The target was an iron-containing alcohol dehydrogenase from Desulfosarcina cetonica.

Target sequence: MAFSNASLGLDHALAHSLGGKLDVAHGLIHPVLLPSVMRFNLPSCVEKMANIGEIIIGRRLSGAEATAREGIARLEAFFADFNISTRLRDIVSDCDVLPKICEMALHDTCLVTNPREADVDAMLDICKACW

Starting nanobody, numbered sequentially along the chain: QVQLQESGGGLVQAGGSLRLSCAASGSLSSFLGVGWYRQAPGKQRELVAHSFFGFITNYADSVKGRFTISRDNAKNTVYLQMNSLKPEDTAVYYCNAARPPLGRGTLSYWGQGTQVTVSS

The predicted pose of the binder on its target:
Amino acid sequence: MAFSNASLGLDHALAHSLGGKLDVAHGLIHPVLLPSVMRFNLPSCVEKMANIGEIIIGRRLSGAEATAREGIARLEAFFADFNISTRLRDIVSDCDVLPKICEMALHDTCLVTNPREADVDAMLDICKACW
Amino acid sequence: QVQLQESGGGLVQAGGSLRLSCAASGSLSSFLGVGWYRQAPGKQRELVAHSFFGFITNYADSVKGRFTISRDNAKNTVYLQMNSLKPEDTAVYYCNAARPPLGRGTLSYWGQGTQVTVSS
């Protein structure tokens, strides 16, 4: 079924800030950010993330974390099969804008619903992980 | 196996509107992505709109602001609302639904298409 908004607050906050700063469609941004945001959130919502993973892969593995991580990997592969870019460098030409983007995201109201607290440094690490 | 059937195409004058429907013979709730593609004579099939998980939505630049993709899981139907139609929108429009299989790769299902013709 659909993702919980609480699982996606950081994804939306970063996508709003990237889209607003760079005038890029959110539909191009989400496939890039979502797997890395899910990995960041995983420790704070293991069972919810495992439920999502089970929907994506069609079964439960031996543990919730394993199911969640496999689900995230399959999601990345699924986007790639549609020729959707999964690298942030494909939509951001200069990584020097990323600190400003993350500062904007810190003030986005969607961030309140994210299951794991994220400061600017965590957001930068997420951006670097999908660069 | 899911079958997809498009309807709502036809002849319309430039500036007009059409709403395409794509009925699925089975549940769409297990499909991660839905989309609309189009193919004009002699051209390659191109993306018009796609939606993943109901919130990751993207449109071709040529249709942004004019077309809207949506779906109704209760009716197992995907829609494309097309406003401010132009002659260059003339094409056969195809519905697509996709999900991961239990193994690897992607299972993708296509409708037979519906003709949209926009006269000047």

Nothing was measured in the lab: all structures and outcomes here were computational predictions.

## Variant 1: Pro100 and Thr106

With alanine in place of Pro100 and isoleucine in place of Thr106, both in CDR3, predicted binding was better than that of the starting design. Ala100 left target Ile56, stayed against Phe78 and made a backbone hydrogen bond to Arg74, while binder Gly103 lost its own. Ile106 kept target Phe78 and Asp81, giving up Phe82 and the hydrogen bond to Asp81.

Binder Leu102 also settled against target Ile57 and Glu70, bonding backbone to backbone with Ile57. The loop seemed to have reseated, though neither mutation could be credited alone. This variant became the baseline.

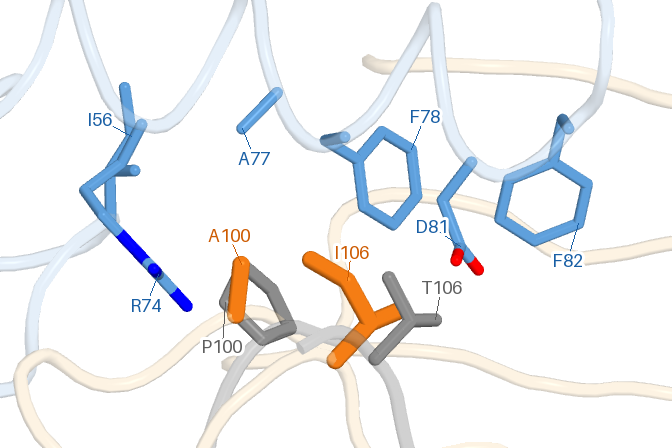
Alanine in place of Pro100 and isoleucine in place of Thr106 near target Arg74, Phe78 and Asp81, with old side chains gray, new ones orange and target residues blue. These views use one predicted model apiece and draw its polar contacts as dashes; the text goes by what most predictions agree on, which may be fewer bonds.

## Variant 2: Phe53

With leucine in place of Phe53, modelled binding came out stronger than for the baseline. This CDR2 residue held on to target Phe3 and Leu75 but no longer reached Phe79. A smaller hydrophobic side chain may have fitted more comfortably, although the contacts alone did not explain the gain. The mutation was carried forward.

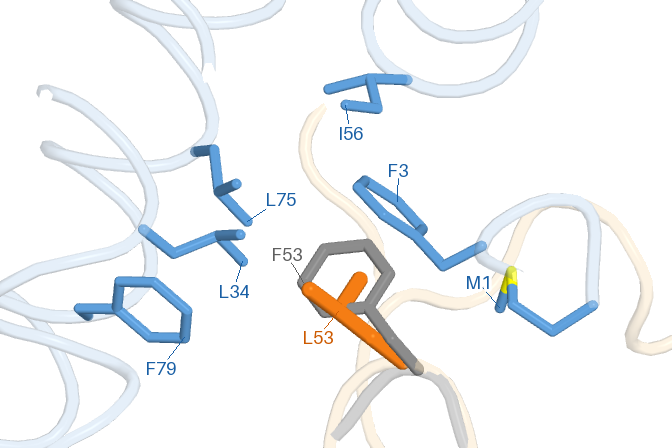
Leucine in place of Phe53, beside target Phe3, Leu75 and Phe79.

## Variant 3: Pro101

With tryptophan in place of Pro101, engagement with the target was predicted to fade sharply. The CDR3 proline had only grazed target Ile56, Ile57 and Arg74. Trp101 gained a backbone hydrogen bond to Arg74, but binder Ala100 lost its own, and Leu102 lost both its bond and its packing with target Ile57. Proline's ring probably held the loop in a shape that served its neighbors. The baseline stood.

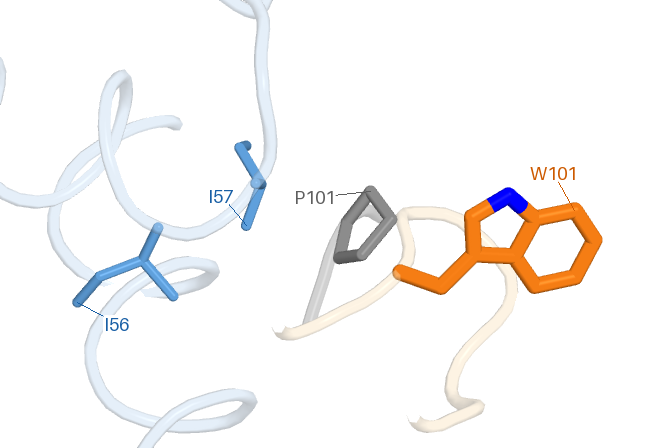
Tryptophan in place of Pro101, near target Ile56 and Ile57.

## Variant 4: Phe52, Thr57 and Arg104

Isoleucine in place of Phe52, glutamate in place of Thr57 and glycine in place of Arg104 yielded a binder expected to grip less firmly than the baseline. In CDR2, Phe52 had covered target Phe78, Phe79, Phe82 and Ile84, whereas isoleucine reached only the first two. Position 57 still just brushed target Gly27, and position 104 had no lasting contact either way. Poorer coverage of the hydrophobic patch was a plausible cause, but was not isolated. The variant was dropped.

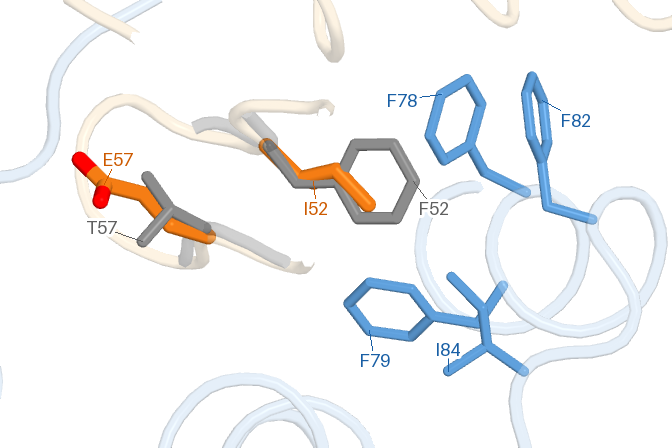
Isoleucine in place of Phe52 and glutamate in place of Thr57, with target Phe78, Phe79, Phe82 and Ile84.

## Variant 5: Phe52, Pro101 and Leu102

With tyrosine in place of Phe52, phenylalanine in place of Pro101 and glutamate in place of Leu102, predicted binding was far worse than that of the baseline. The binder could not be placed reliably, so its new contacts were unknown. A hydroxyl in a hydrophobic patch, the missing proline or a negative charge near target Glu70 could each have contributed. None was kept.

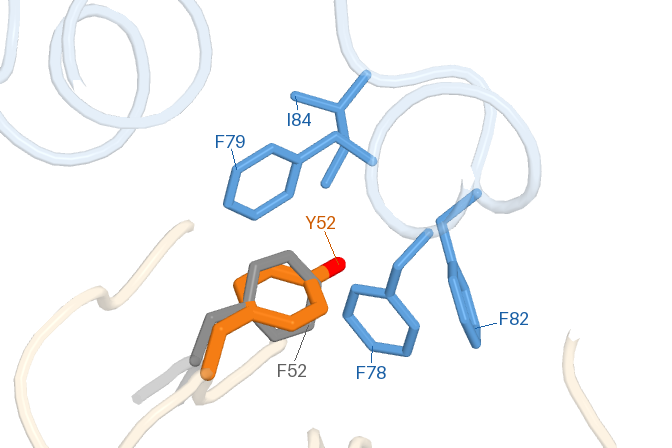
Tyrosine in place of Phe52, with target Phe78, Phe79, Phe82 and Ile84.

## Variant 6: Phe52 and Arg104

With isoleucine in place of Phe52 and glycine in place of Arg104, computed binding came out weaker than for the baseline. Ile52 again fell short of target Phe82 and Ile84, and Gly104 made no stable contact. Binder Ile56 picked up target Phe79, apparently too little to compensate. The decline seen in variant 4 therefore did not require Glu57. The baseline was unchanged.

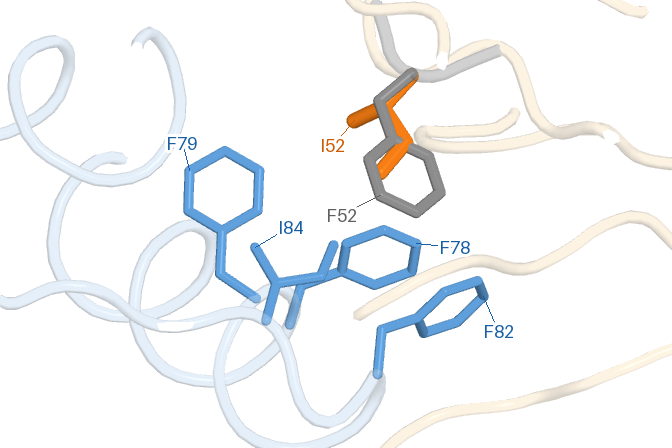
Isoleucine in place of Phe52, facing target Phe78, Phe79, Phe82 and Ile84.

## Variant 7: Leu102

With methionine in place of Leu102, engagement was predicted to remain about steady. Methionine preserved the backbone bond with target Ile57 and the packing on Ile57 and Glu70, and also reached Leu61. Either hydrophobic side chain seemed adequate here, and the extra reach brought no clear benefit. Leucine stayed.

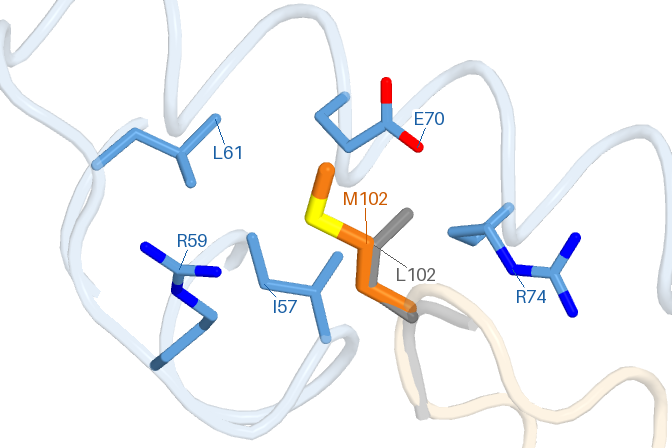
Methionine in place of Leu102, among target Ile57, Leu61 and Glu70.

## Variant 8: Ser30 and Gly54

Tryptophan in place of both Ser30 and Gly54 yielded a binder predicted to grip far less firmly than the baseline. In CDR1, Trp30 rested on target Ile55, which serine had only skimmed. In CDR2, Trp54 met target Met1 and Phe3, where glycine had no regular partner. These added contacts did not explain the loss, which may have reflected crowding or the removal of glycine's backbone freedom. Both mutations were discarded.

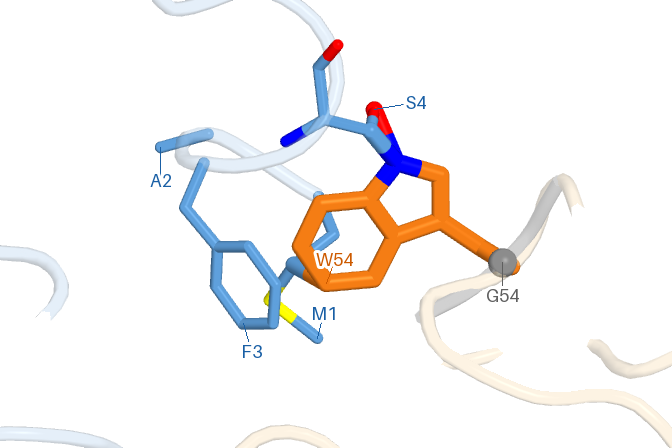
Tryptophan in place of Gly54, beside target Met1 and Phe3.

## Variant 9: Ser29

With glutamate in place of Ser29, modelled binding was on par with that of the baseline. Both side chains only lightly touched target Met1 and Ile55, suggesting that this CDR1 position was too peripheral for a negative charge to matter much. Serine was retained.

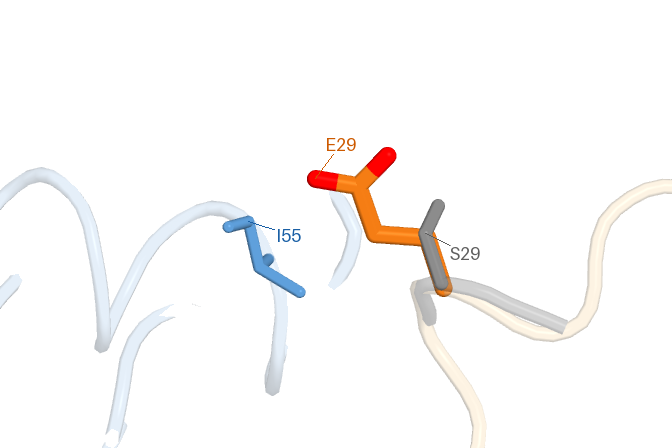
Glutamate in place of Ser29, near target Ile55.

## Variant 10: Pro101

With leucine in place of Pro101, predicted binding came out far weaker than for the baseline. Leucine made only glancing contact with target Ile56, Ile57 and Gly58, and binder Ala100 again lost its backbone bond to target Arg74. Since a side chain much smaller than tryptophan also did harm, losing proline looked more important than the size of its replacement. The mutation was rejected.

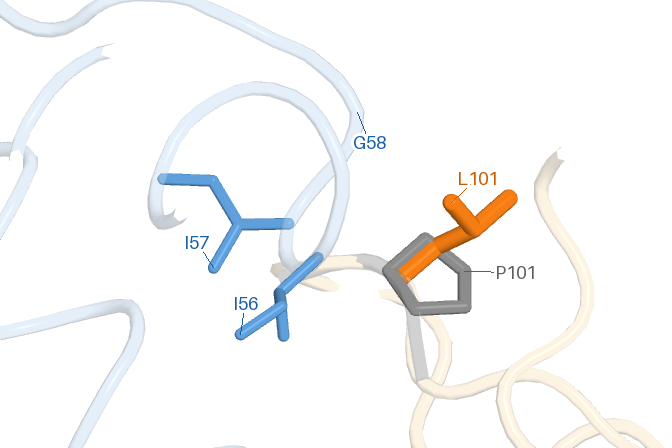
Leucine in place of Pro101, near target Ile56, Ile57 and Gly58.

## Variant 11: Phe55

With leucine in place of Phe55, engagement was expected to fall off steeply. The CDR2 ring had lain against target Phe3, Leu8, His12 and His30, and leucine lost both histidines. Binder Phe52 also left target Phe82, and binder Asn58 lost its hydrogen bond to the backbone of target Gly27. The site appeared to need a broad, flat ring to span it, so phenylalanine stayed.

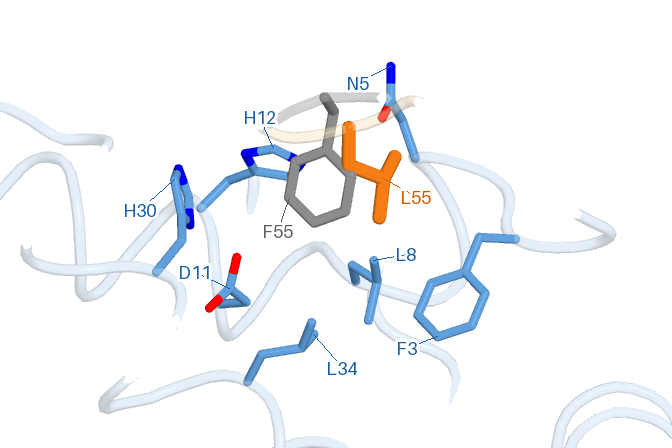
Leucine in place of Phe55, among target Phe3, Leu8, His12 and His30.

## Variant 12: Leu32, Leu53 and Ile106

Phenylalanine in place of Leu32, tyrosine in place of Leu53 and histidine in place of Ile106 yielded a binder with a far looser predicted grip than the baseline. No dependable arrangement of the complex emerged. Previously, Leu32 had touched target Ile56 and Phe78, Leu53 target Phe3 and Leu75, and Ile106 target Phe78 and Asp81. Rings in all three loops may have overfilled the interface, but no single mutation could be blamed. The variant was set aside.

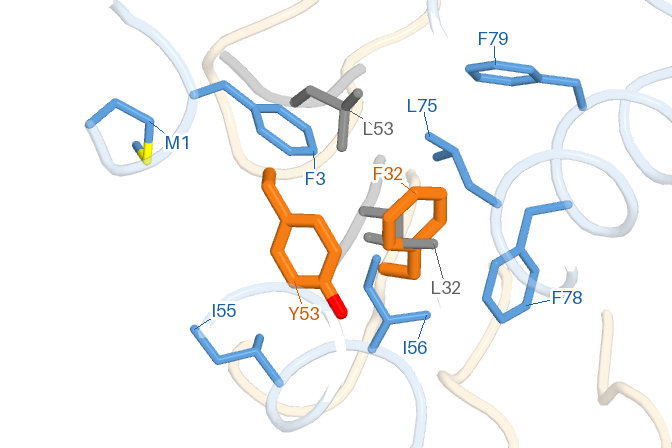
Tyrosine in place of Leu53 and phenylalanine in place of Leu32, with target Phe3, Ile56, Leu75 and Phe78.

## Variant 13: Ser29 and Phe31

With arginine in place of Ser29 and leucine in place of Phe31, computed binding was worse than that of the baseline. Arg29 formed a backbone-to-backbone hydrogen bond with target Met1, while Leu31 lost the faint contact phenylalanine had made with that residue. These small CDR1 changes did not account for the decline, and neither mutation was adopted.

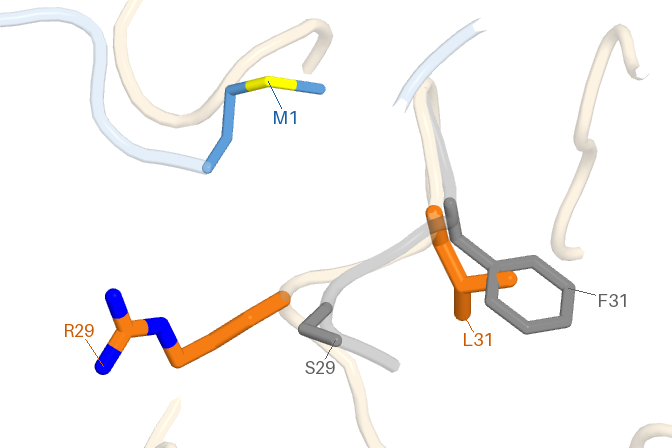
Arginine in place of Ser29 and leucine in place of Phe31, near target Met1.

## Variant 14: Leu32

With valine in place of Leu32, predicted binding came out about equal to the baseline. Valine kept target Ile56 and Phe78 and added Leu75, while binder Pro101 gained a backbone bond to target Arg74. A smaller aliphatic residue seemed to serve about as well in this CDR1 position, and the baseline kept leucine.

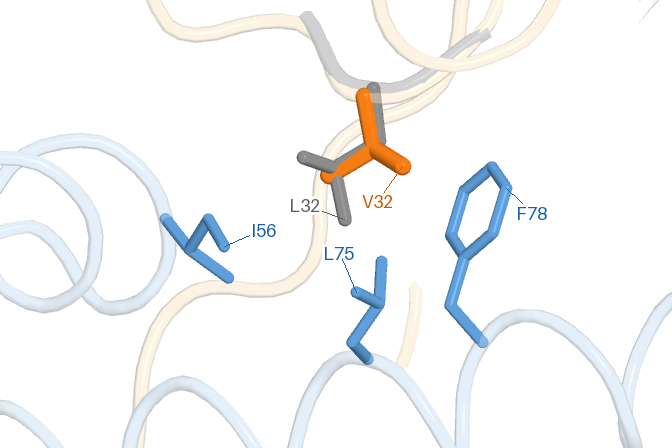
Valine in place of Leu32, against target Ile56, Leu75 and Phe78.

## Variant 15: Phe52, Asn58 and Arg104

With isoleucine in place of both Phe52 and Asn58, and glycine in place of Arg104, engagement was predicted to intensify. Asn58 had hydrogen-bonded to the backbone of target Gly27, whereas Ile58 lay on target Phe82 and Ile84. Ile52 covered target Phe78, Phe79 and Phe82, and binder Leu47 and His50 also closed on Phe82. Gly104 merely grazed target Arg74, and binder Leu102 lost its backbone bond with target Ile57.

Only Ile58 distinguished this variant from variant 6, so in that background it turned a loss into a gain, probably by covering the part of the hydrophobic patch that Ile52 had left open. All three mutations entered the baseline.

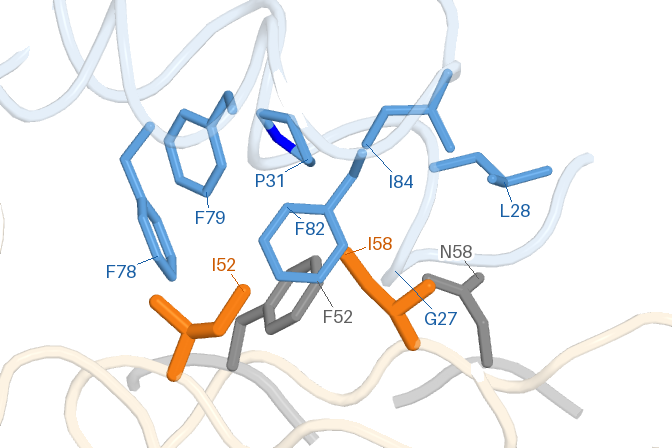
Isoleucine in place of Phe52 and Asn58, with target Gly27, Phe78, Phe79, Phe82 and Ile84.

## Variant 16: Pro101

Asparagine in place of Pro101 yielded a binder expected to grip far less firmly than the new baseline. Position 101 kept its backbone bond to target Arg74, but binder Ala100 and Gly105 lost theirs, and Leu102 came away from target Leu61. A small polar residue thus fared like the hydrophobic ones, again suggesting that proline shaped the loop. Proline was retained.

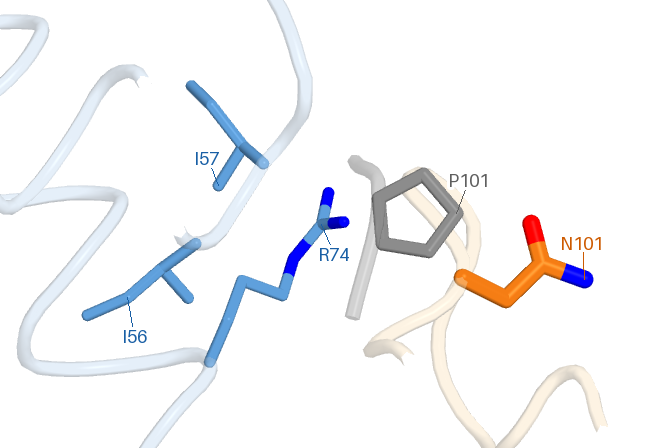
Asparagine in place of Pro101, near target Ile56, Ile57 and Arg74.

## Variant 17: Leu32 and Ile52

With valine in place of Leu32 and threonine in place of binder Ile52, predicted binding was far worse than that of the baseline. Val32 preserved contact with target Ile56 and Phe78, but Thr52 lost target Phe78 and Phe82, keeping only Phe79. Valine had been tolerated earlier, albeit in another background, so the smaller, polar threonine was the likelier cause. The baseline stood.

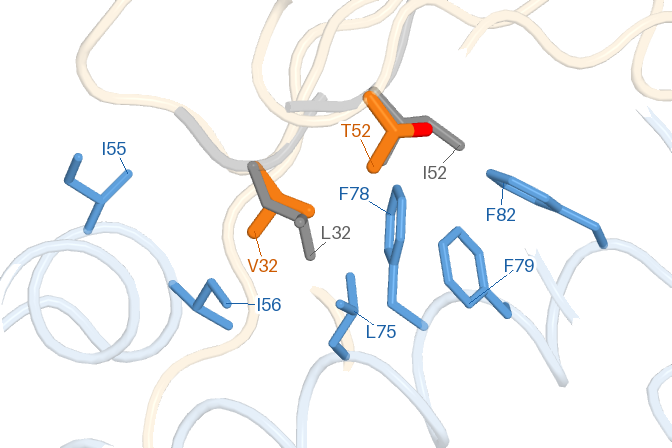
Valine in place of Leu32 and threonine in place of Ile52, with target Ile56, Phe78, Phe79 and Phe82.

## Final design

Variant 15 was the best overall, with a confidently modelled interface and far better predicted binding than the starting nanobody. Its accumulated mutations gave it Ile52, Leu53, Ile58, Ala100, Gly104 and Ile106.

Final sequence: QVQLQESGGGLVQAGGSLRLSCAASGSLSSFLGVGWYRQAPGKQRELVAHSILGFITIYADSVKGRFTISRDNAKNTVYLQMNSLKPEDTAVYYCNAARAPLGGGILSYWGQGTQVTVSS

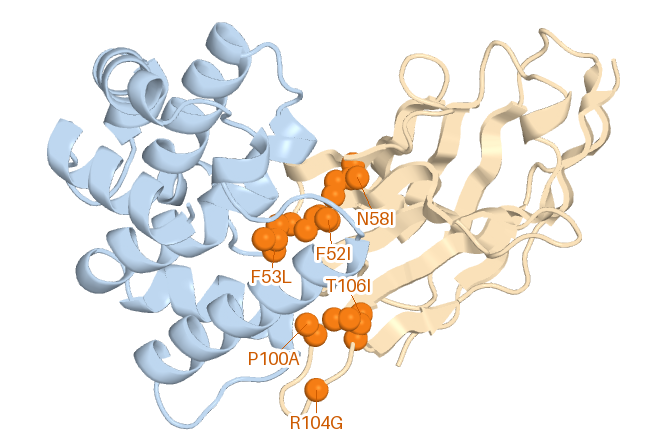
The final complex, with the target pale blue, the binder pale orange and side chains that differ from the start as orange spheres.

## What the predictions favored

The predictions favored continuous hydrophobic cover over target Phe78, Phe79, Phe82 and Ile84. Binder Ile52 and Ile58 supplied it together, and without Ile58, phenylalanine appeared the better choice at 52. Elsewhere in CDR2, position 55 did better with an aromatic ring reaching target His12 and His30, while position 53 preferred leucine to phenylalanine against target Leu75.

In CDR3, they favored backbone hydrogen bonding to target Arg74, with Pro101 preserved and Ala100 and Ile106 taken as a pair. There was latitude at binder position 32, for leucine or valine, and at 102, for leucine or methionine.

The predictions argued most clearly against replacing Pro101 or trading Phe55 for leucine. Less certainly, because those mutations came in groups, they discouraged polar side chains at binder position 52, tryptophans at 30 and 54, and several new rings where aliphatic residues already fitted.